Q: How can a nanobody cover a mostly helical site where leucines and valines lie among charged and polar side chains? Burying the greasy groups risks stripping water from their neighbors. The target is a putative bacterial pre-16S rRNA nuclease.

Target sequence: MRILALDLGEKRIGLAISDETQTIARGLHVHIRRSLERDLEYLKGVVKAEEVELVVVGLPVNMDGTLGPKAQEAFAFQRQLNEELKVPVEVFDERLTTAEAERVLLEADLSRQKRKGLRDQLAAVLILQGYLDRRRRSTVS

Starting nanobody: EVQLVESGGGLVQAGESLRLSCAASGSTYAYLVMGWYRQPPGKQREGVAAILMDGSTDYAESVKGRFAISKANAKNTVYLQMNSLRPEDTAVYYCKVVTIKGAYWGQGTQVTVSS

This is the structural model for those sequences.
């Protein structure tokens, strides 16, 4: 079974999915938001189709560690998902993914259009990979 | 660590084609971008083509319509099909891959296009 990560935006939700060994994150899709109900219906379909056992929602914590309006929106969305999905829904602190994203974009050296496209896909991938890496470190035996 | 092995370079005449291959191995992270750069004699290295994880592509203007980048995900291999080659395409061609840990470069393969 797989782990799904969500990067919540105002107009879009970025999706990343793990492999079945839950080791490597890849980009899955960028969903254009409609309404809460339509977004939840879409995500239920993804959870079923990809055999997802866990969902991770990015938590946009301010760099000083405080929780702003966007972090509160992410918590609200996580609670709604947890009520609607039959799988656990967790949050993951995004503070380090911004610096990683900018480093990747610099190294990729793409045209402006392609750089924007990569940025849109990358946040969810970095959230999921950060989560998977942290889990692996915590389970070292 | 990440290792890149380029192949397919050589000497050809103008108007001919070559296909470069680059096999990537050793990463525990997804390849976010795979691509090709080249360094012409006496010039700085320049980007040629890139392919993103969603399959979308990015090309330098000088090669659009003549070169095509593709990948085989099962083999972690990126290809550069170079058609209608010109003497100015003469360069050392480098494979590059990007992961969340950084960029990695091949050792390069020589392409020489004679007039």
């Amino acid at each position: 079974m797989r782990i799904l990560a969500l990067d919540l935006g105002e107009k879009r939700i970025g999706l990343a999915i793990s492999d079945e060994t839950q080791t490597i994150a890849r980009g899955l899709h960028v969903h254009i938001r409609r309404s809460l109900e339509r977004d939840l219906e879409y995500l239920k379909g993804v959870v079923k189709a990809e055999e997802v056992e866990l969902v991770v929602v990015g938590l946009p914590v301010n760099m000083d560690g405080t929780l702003g309006p966007k972090a509160q929106e992410a918590f609200a969305f996580q609670r709604q998902l947890n009520e609607e999905l039959k799988v656990p829904v967790e949050v993951f602190d995004e503070r380090l993914t911004t610096a990683e994203a900018e480093r990747v974009l610099l190294e990729a050296d793409l045209s402006r259009q392609k750089r924007k496209g990569l940025r849109d896909q990358l946040a969810a991938v970095l959230i999921l990979q950060g989560y998977l890496d942290r889990r692996r470190r915590s389970t070292v035996s | 660590e990440v290792q890149l092995v380029e192949s397919g370079g050589g000497l050809v005449q103008a108007g001919e084609s070559l296909r470069l291959s680059c096999a990537a191995s050793g990463s525990t992270y997804a390849y976010l971008v795979m691509g090709w750069y080249r360094q012409p004699p006496g010039k700085q290295r320049e980007g040629v083509a890139a392919i993103l994880m969603d399959g979308s592509t990015d090309y330098a203007e000088s090669v659009k319509g003549r070169f095509a980048i593709s990948k085989a995900n099962a083999k972690n291999t990126v290809y550069l099909q170079m058609n209608s080659l010109r003497p100015e395409d003469t360069a050392v061609y480098y494979c590059k891959v990007v992961t969340i840990k950084g960029a990695y470069w091949g050792q390069g393969t020589q392409v020489t296009v004679s007039s």

A: That takes a match of both shape and polarity. All structures and outcomes here are computed, and no experiment confirms them. Numbering runs sequentially along each chain, not by an antibody scheme. Substitutions are always in the binder, and each trial is compared with the parent sequence, the best design so far.

Q: The first trial is Y29W+T99S. In CDR1, Tyr29 rests on target Gln129 and hydrogen-bonds to Asp133; in CDR3, Thr99 grazes target Val104. What happens?

A: Predicted affinity is lower. Trp29 keeps Gln129 but loses the bond to Asp133, while Ser99 only brushes target Arg103 and Val104. The missing tyrosine hydroxyl may matter, though neither substitution is tested alone.

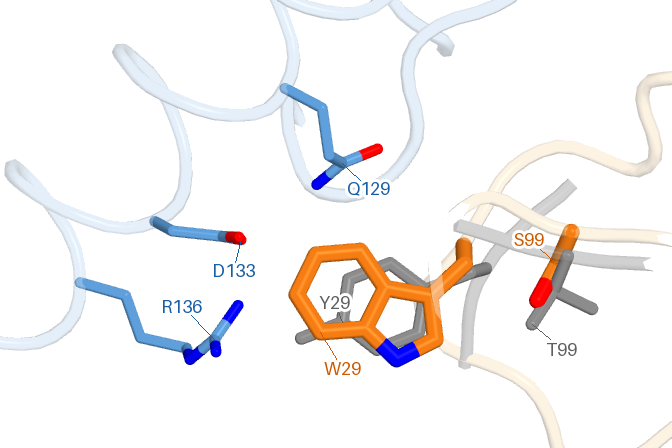
Y29W+T99S near target Gln129, Asp133 and Arg136, with old side chains gray, new ones orange and target residues blue. The close-ups each come from a single predicted structure, whose polar contacts are dashed; the discussion ignores those that don't recur across predictions.

Q: What about Y29R+A30F, replacing the same tyrosine and an alanine that lightly touches target Ile24 and Ala25?

A: The pair ranks lower. Phe30 settles against target Arg26, Gly27 and Val125, but Arg29 finds no lasting partner. The new ring apparently fails to make up for the tyrosine's contacts.

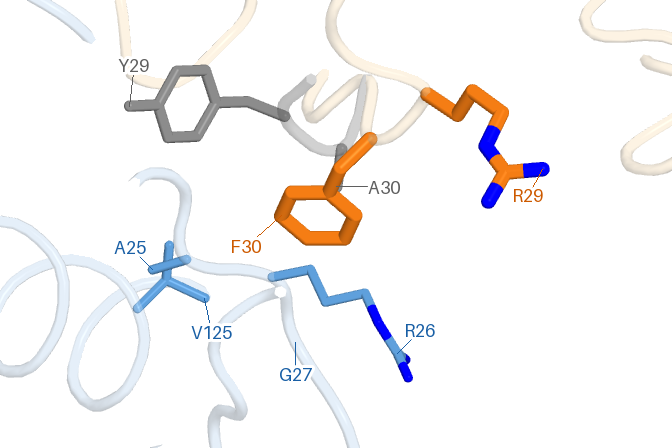
Y29R+A30F by target Ala25, Arg26, Gly27 and Val125, with the old binder laid onto the new pose.

Q: In CDR2, Leu52 lies against target Leu110 and Leu118. How does L52P fare?

A: It is predicted to boost binding and enters the parent sequence. Pro52 retains only Leu110, and binder Asp54 loses a hydrogen bond to target Gln121, so the contacts do not explain the gain. Proline may hold the loop in a suitable shape.

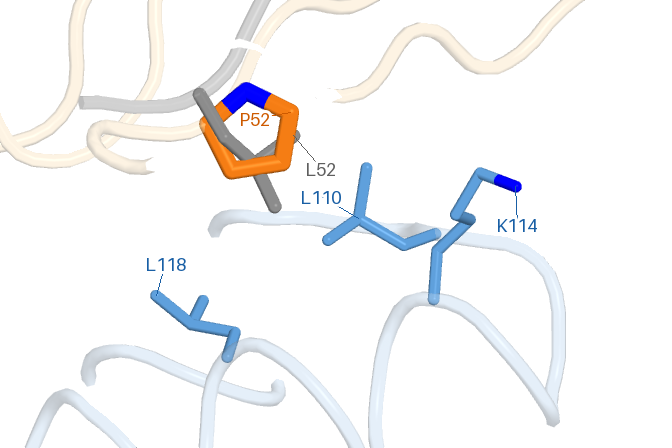
L52P beside target Leu110, Lys114 and Leu118.

Q: Next is K96N+T99M. Lys96 in CDR3 forms a salt bridge with target Glu107 and hydrogen-bonds to its backbone, while Thr99 skims Val104.

A: This scores below the parent sequence. Met99 makes a backbone hydrogen bond to target Arg103, but Asn96 holds nothing consistently, and framework Tyr37 loses its bond to target Asp109. Short, neutral asparagine probably cannot replace lysine's reach and charge.

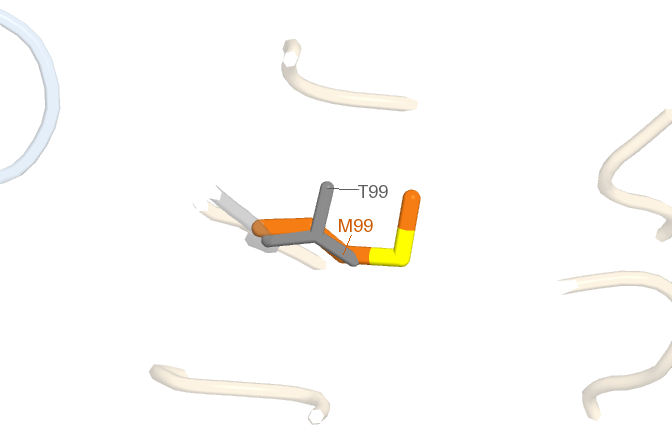
T99M, with no target residue close enough to be drawn.

Q: Asp58 in CDR2 hydrogen-bonds to the side chain and backbone of target Ser111 and touches Leu110 and Lys114. What does D58N do?

A: It is predicted to diminish binding. Asn58 stays against Leu110 and Lys114 but loses both bonds to Ser111. With size nearly unchanged, the likely cause is the missing carboxylate, a stronger hydrogen-bond acceptor that also complements the nearby lysine.

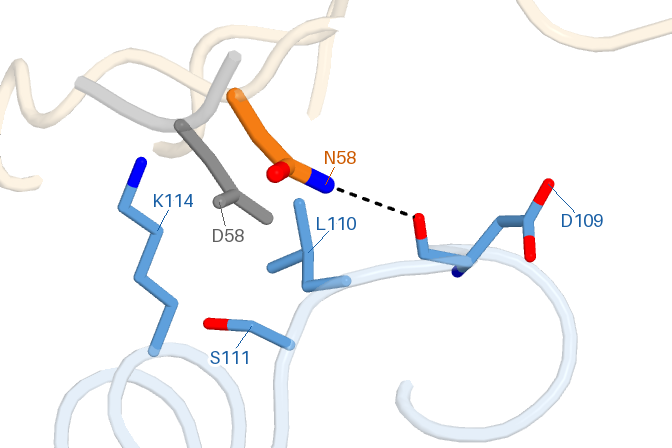
D58N with target Asp109, Leu110, Ser111 and Lys114.

Q: And M53I? Met53 in CDR2 nestles among target Leu118, Gln121, Leu122 and Val125.

A: Predicted affinity is far lower, and the complex is too uncertain for contacts to be read. Both residues are hydrophobic, so shape is the likely issue: flexible methionine can thread between side chains, whereas isoleucine branches right beside the backbone.

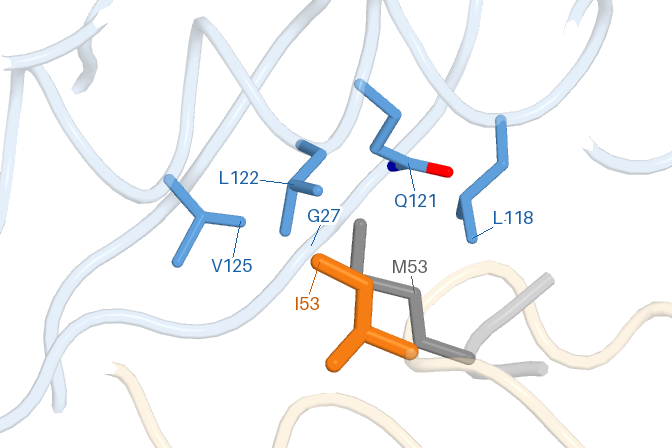
M53I amid target Gly27, Leu118, Gln121, Leu122 and Val125.

Q: Val98 in CDR3 leans on target Glu107. What comes of V98L?

A: It ranks about level, and the parent sequence keeps valine. Leu98 reaches target Val104 and Ala108 as well as Glu107, while binder Ala103 loses its packing against Glu107. The gain and loss may cancel.

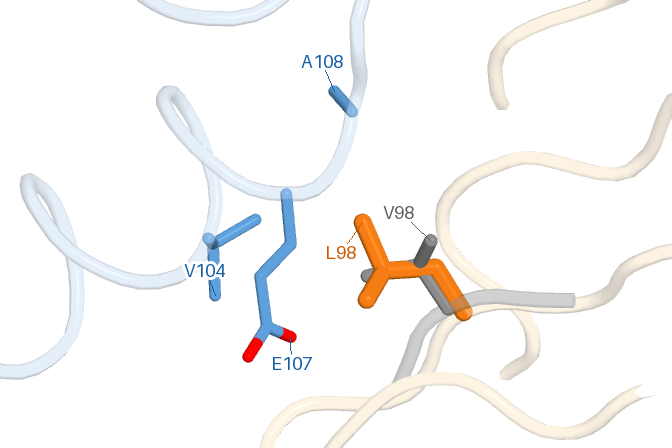
V98L next to target Val104, Glu107 and Ala108.

Q: Consider L32V+I100S. Leu32 in CDR1 contacts target Val104, and Ile100 in CDR3 sits against Leu126 and Gln129.

A: The variant is inferior by the score. Val32 touches Val104 and Leu122, but Ser100 makes only glancing contacts. Elsewhere, binder Thr28 and Pro52 gain contacts while Tyr29, Thr57 and Asp58 lose some. Removing isoleucine's hydrophobic cover from Leu126 is a plausible cost, though the widespread shifts blur the cause.

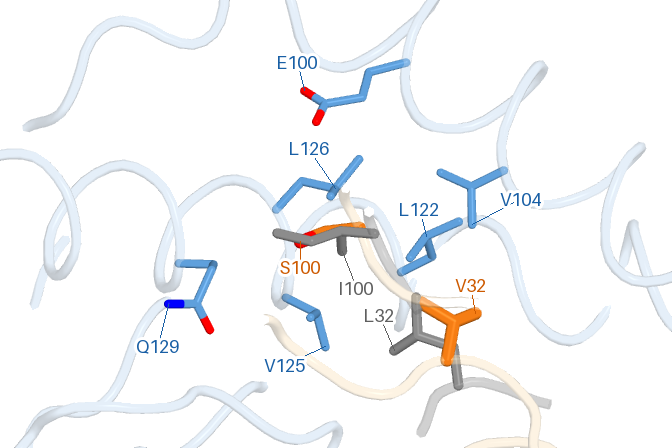
L32V+I100S with target Glu100, Val104, Leu122, Val125, Leu126 and Gln129.

Q: How about D54Y+D58A? Asp54 in CDR2 makes a backbone hydrogen bond to target Gln121, and Asp58 still engages Ser111, Leu110 and Lys114.

A: It ranks far lower, with no reliable placement of the binder. Alanine removes the carboxylate that seemed important in D58N, and tyrosine may crowd the loop. Their shares of the damage cannot be separated.

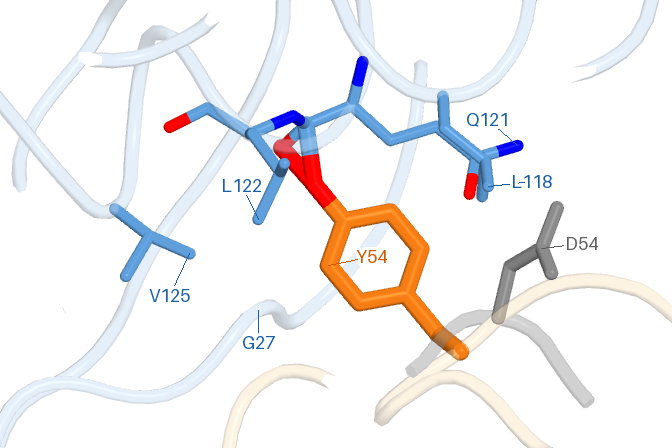
D54Y near target Gly27, Leu118, Gln121, Leu122 and Val125.

Q: M53N+S56N changes the methionine beside target Leu118, Gln121, Leu122 and Val125, and a CDR2 serine touching Lys114. What is the result?

A: Predicted affinity falls. Asn56 keeps Lys114 and binder Val33 gains target Leu110, but Asn53 merely brushes Gln121. A short polar group probably leaves the hydrophobic patch poorly covered. Together with M53I, this suggests position 53 needs both methionine's shape and its nonpolar character.

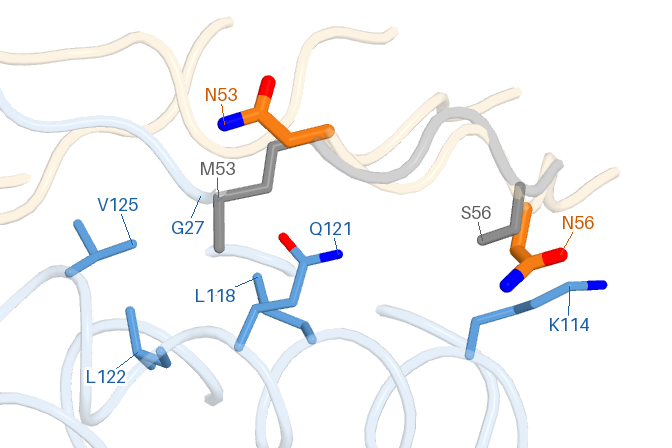
M53N+S56N among target Gly27, Lys114, Leu118, Gln121, Leu122 and Val125.

Q: D54E lengthens the residue whose backbone bonds to target Gln121. Where does it rank?

A: Below the parent sequence. Glu54 keeps that bond and adds packing against Gln121, and binder Ser56 gains a hydrogen bond to target Lys114. These contacts leave the decline unexplained; the loop may simply prefer the shorter acid.

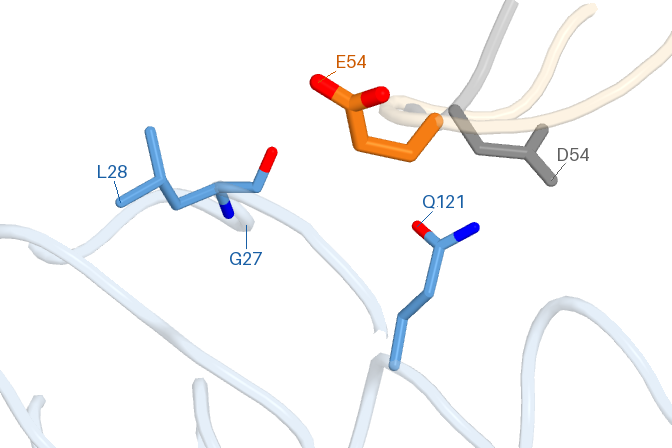
D54E alongside target Gly27, Leu28 and Gln121.

Q: Val33 in CDR1 touches target Ala108. What follows from V33I?

A: It is inferior by the score. Ile33 keeps Ala108, and both it and binder Pro52 gain target Leu118, while Asp58 loses a hydrogen bond to target Ser111. The extra methylene may nudge CDR2 out of position, though that is uncertain.

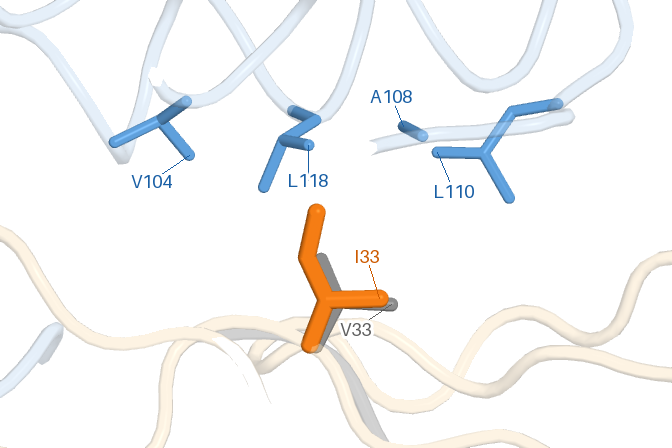
V33I facing target Val104, Ala108, Leu110 and Leu118.

Q: Now take Y29L+K96G. Tyr29 at this stage rests on target Gln129, and Lys96 holds Glu107 by its salt bridge and hydrogen bond.

A: This scores far below the parent sequence and yields no trustworthy arrangement of the complex. Glycine offers Glu107 no charge and may loosen the base of CDR3, while leucine lacks tyrosine's flat ring. Either or both could be responsible.

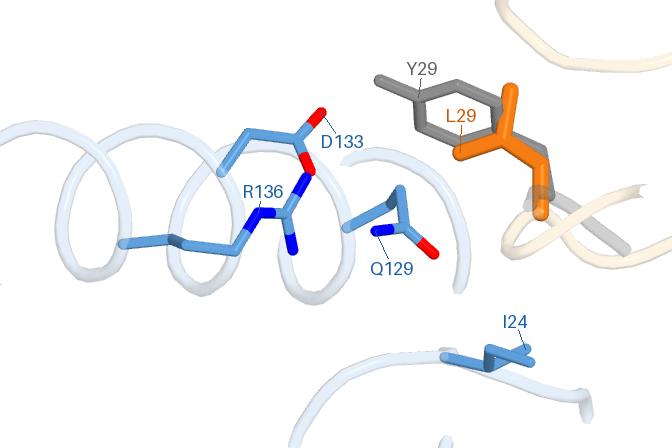
Y29L by target Ile24, Gln129, Asp133 and Arg136.

Q: L32I+K96R alters the leucine on target Val104 and the same lysine at Glu107. How does it compare?

A: Predicted affinity is higher, and both substitutions carry forward. Ile32 spans target Val104, Leu118 and Leu122, and Arg96 preserves both links to Glu107. Binder Ala30, Val33 and Pro52 gain contacts with target Arg26, Leu110 and Leu118, respectively. Fuller packing with the charge retained may explain the gain, but neither substitution can claim it alone. Asp58 loses a bond to Ser111 here too, so that loss may not be the whole story for V33I.

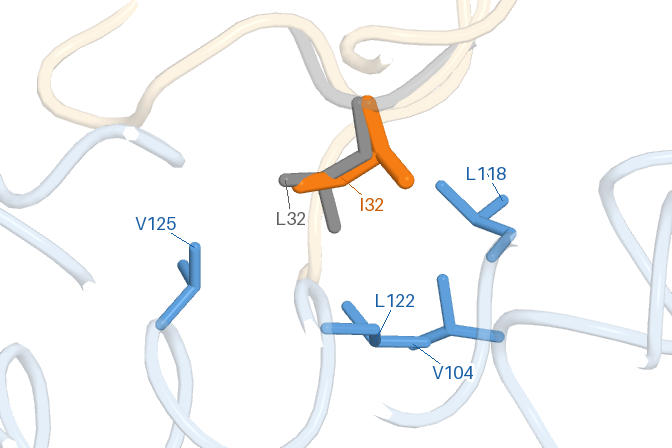
L32I against target Val104, Leu118, Leu122 and Val125.

Q: What of I32K+A103M? Ile32 covers target Val104, Leu118 and Leu122, and Ala103 in CDR3 now just grazes Glu107.

A: The pair is predicted to diminish binding sharply, leaving the binding mode unresolved. Burying lysine's charge among aliphatic side chains is the likeliest penalty, although the larger Met103 could contribute.

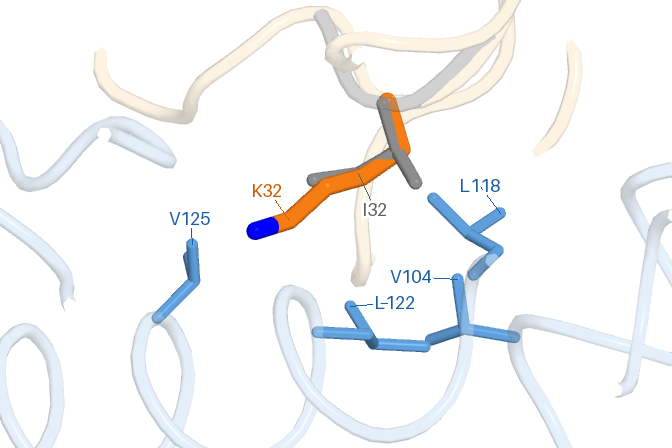
I32K near target Val104, Leu118, Leu122 and Val125, with the variant laid onto the earlier design's pose.

Q: In CDR2, Ala50 lightly touches target Leu110, and Pro52 contacts Leu110 and Leu118. How does A50F+P52M do?

A: It ranks lower. Phe50 presses against Leu110 and Met52 meets both leucines, so lost contacts are not the explanation. Giving up proline's rigidity would fit the L52P result, but the phenylalanine may also be too bulky.

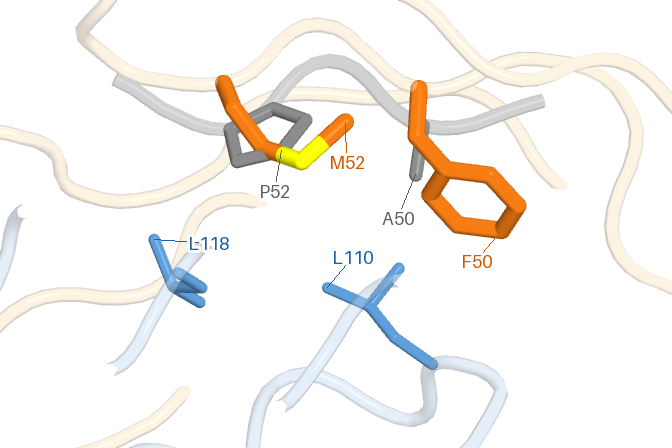
A50F+P52M beside target Leu110 and Leu118.

Q: Then comes D58E+T99N. Asp58 currently bonds to the backbone of target Ser111 and touches Lys114, and Thr99 still skims Val104.

A: This is superior by the score and becomes the parent sequence. Glu58 hydrogen-bonds to both the backbone and side chain of Ser111 and lies against that serine and Lys114. Asn99 remains at the fringe of Val104. The contacts point to the longer carboxylate reaching Ser111 more easily, although T99N may share the credit.

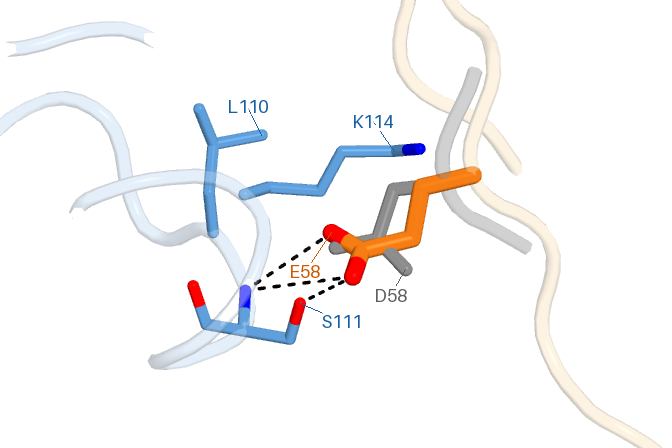
D58E with target Leu110, Ser111 and Lys114.

Q: Arg96 has a salt bridge to target Glu107 and a hydrogen bond to its backbone. What does R96N do?

A: Predicted affinity drops, so arginine stays. Asn96 has no persistent contact with the target. This single substitution supports what the earlier pairs suggest: position 96 probably needs a long, positively charged side chain.

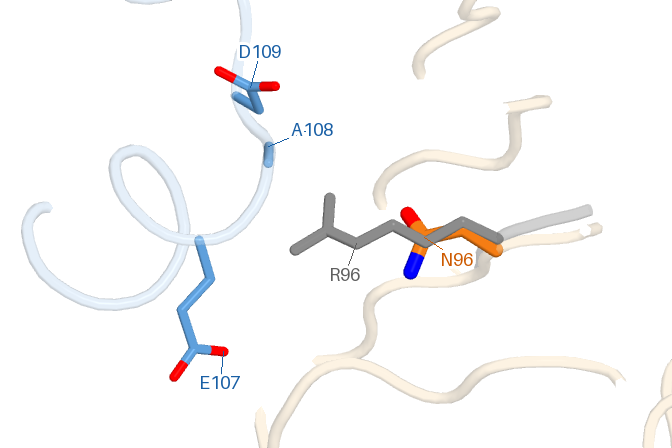
R96N opposite target Glu107, Ala108 and Asp109.

Q: Which design is best overall?

A: The one carrying L32I+L52P+D58E+K96R+T99N. It ranks far higher than the starting nanobody, and its interface is predicted with confidence.

Final nanobody: EVQLVESGGGLVQAGESLRLSCAASGSTYAYIVMGWYRQPPGKQREGVAAIPMDGSTEYAESVKGRFAISKANAKNTVYLQMNSLRPEDTAVYYCRVVNIKGAYWGQGTQVTVSS

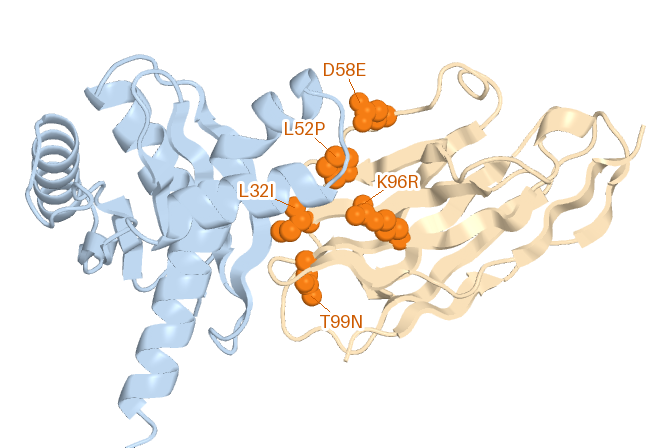
The whole final complex, with the target pale blue, the binder pale orange and side chains that differ from the start as orange spheres.

Q: What does this target want from a binder?

A: The predictions favor a closely fitted hydrophobic center. Binder Met53 supplies a flexible, unbranched chain for target Leu118, Gln121, Leu122 and Val125. Around it, binder Ile32 covers Val104 and Leu122, Val33 meets Ala108 and Leu110, and compact, rigid Pro52 lies on Leu110 and Leu118. Binder Ile100 covers target Leu126 and joins Tyr29 at Gln129, though the evidence for those two comes only from paired substitutions.

At the edges, the predictions favor complementary charges with enough reach: a long cation at binder position 96 for target Glu107, and a carboxylate at 58 for Ser111 and Lys114. Framework Tyr37 adds a hydrogen bond to target Asp109. Position 98 accepts valine or leucine, and 99 has little direct contact.

The predictions argue against neutralizing 58 or 96, branching at 53, and enlarging 33 or 54. Paired substitutions also caution against polar groups at 53 or 100 and a charge at 32. Extra contacts alone do not reliably raise predicted affinity; each side chain has to suit the shape and polarity of the patch it faces.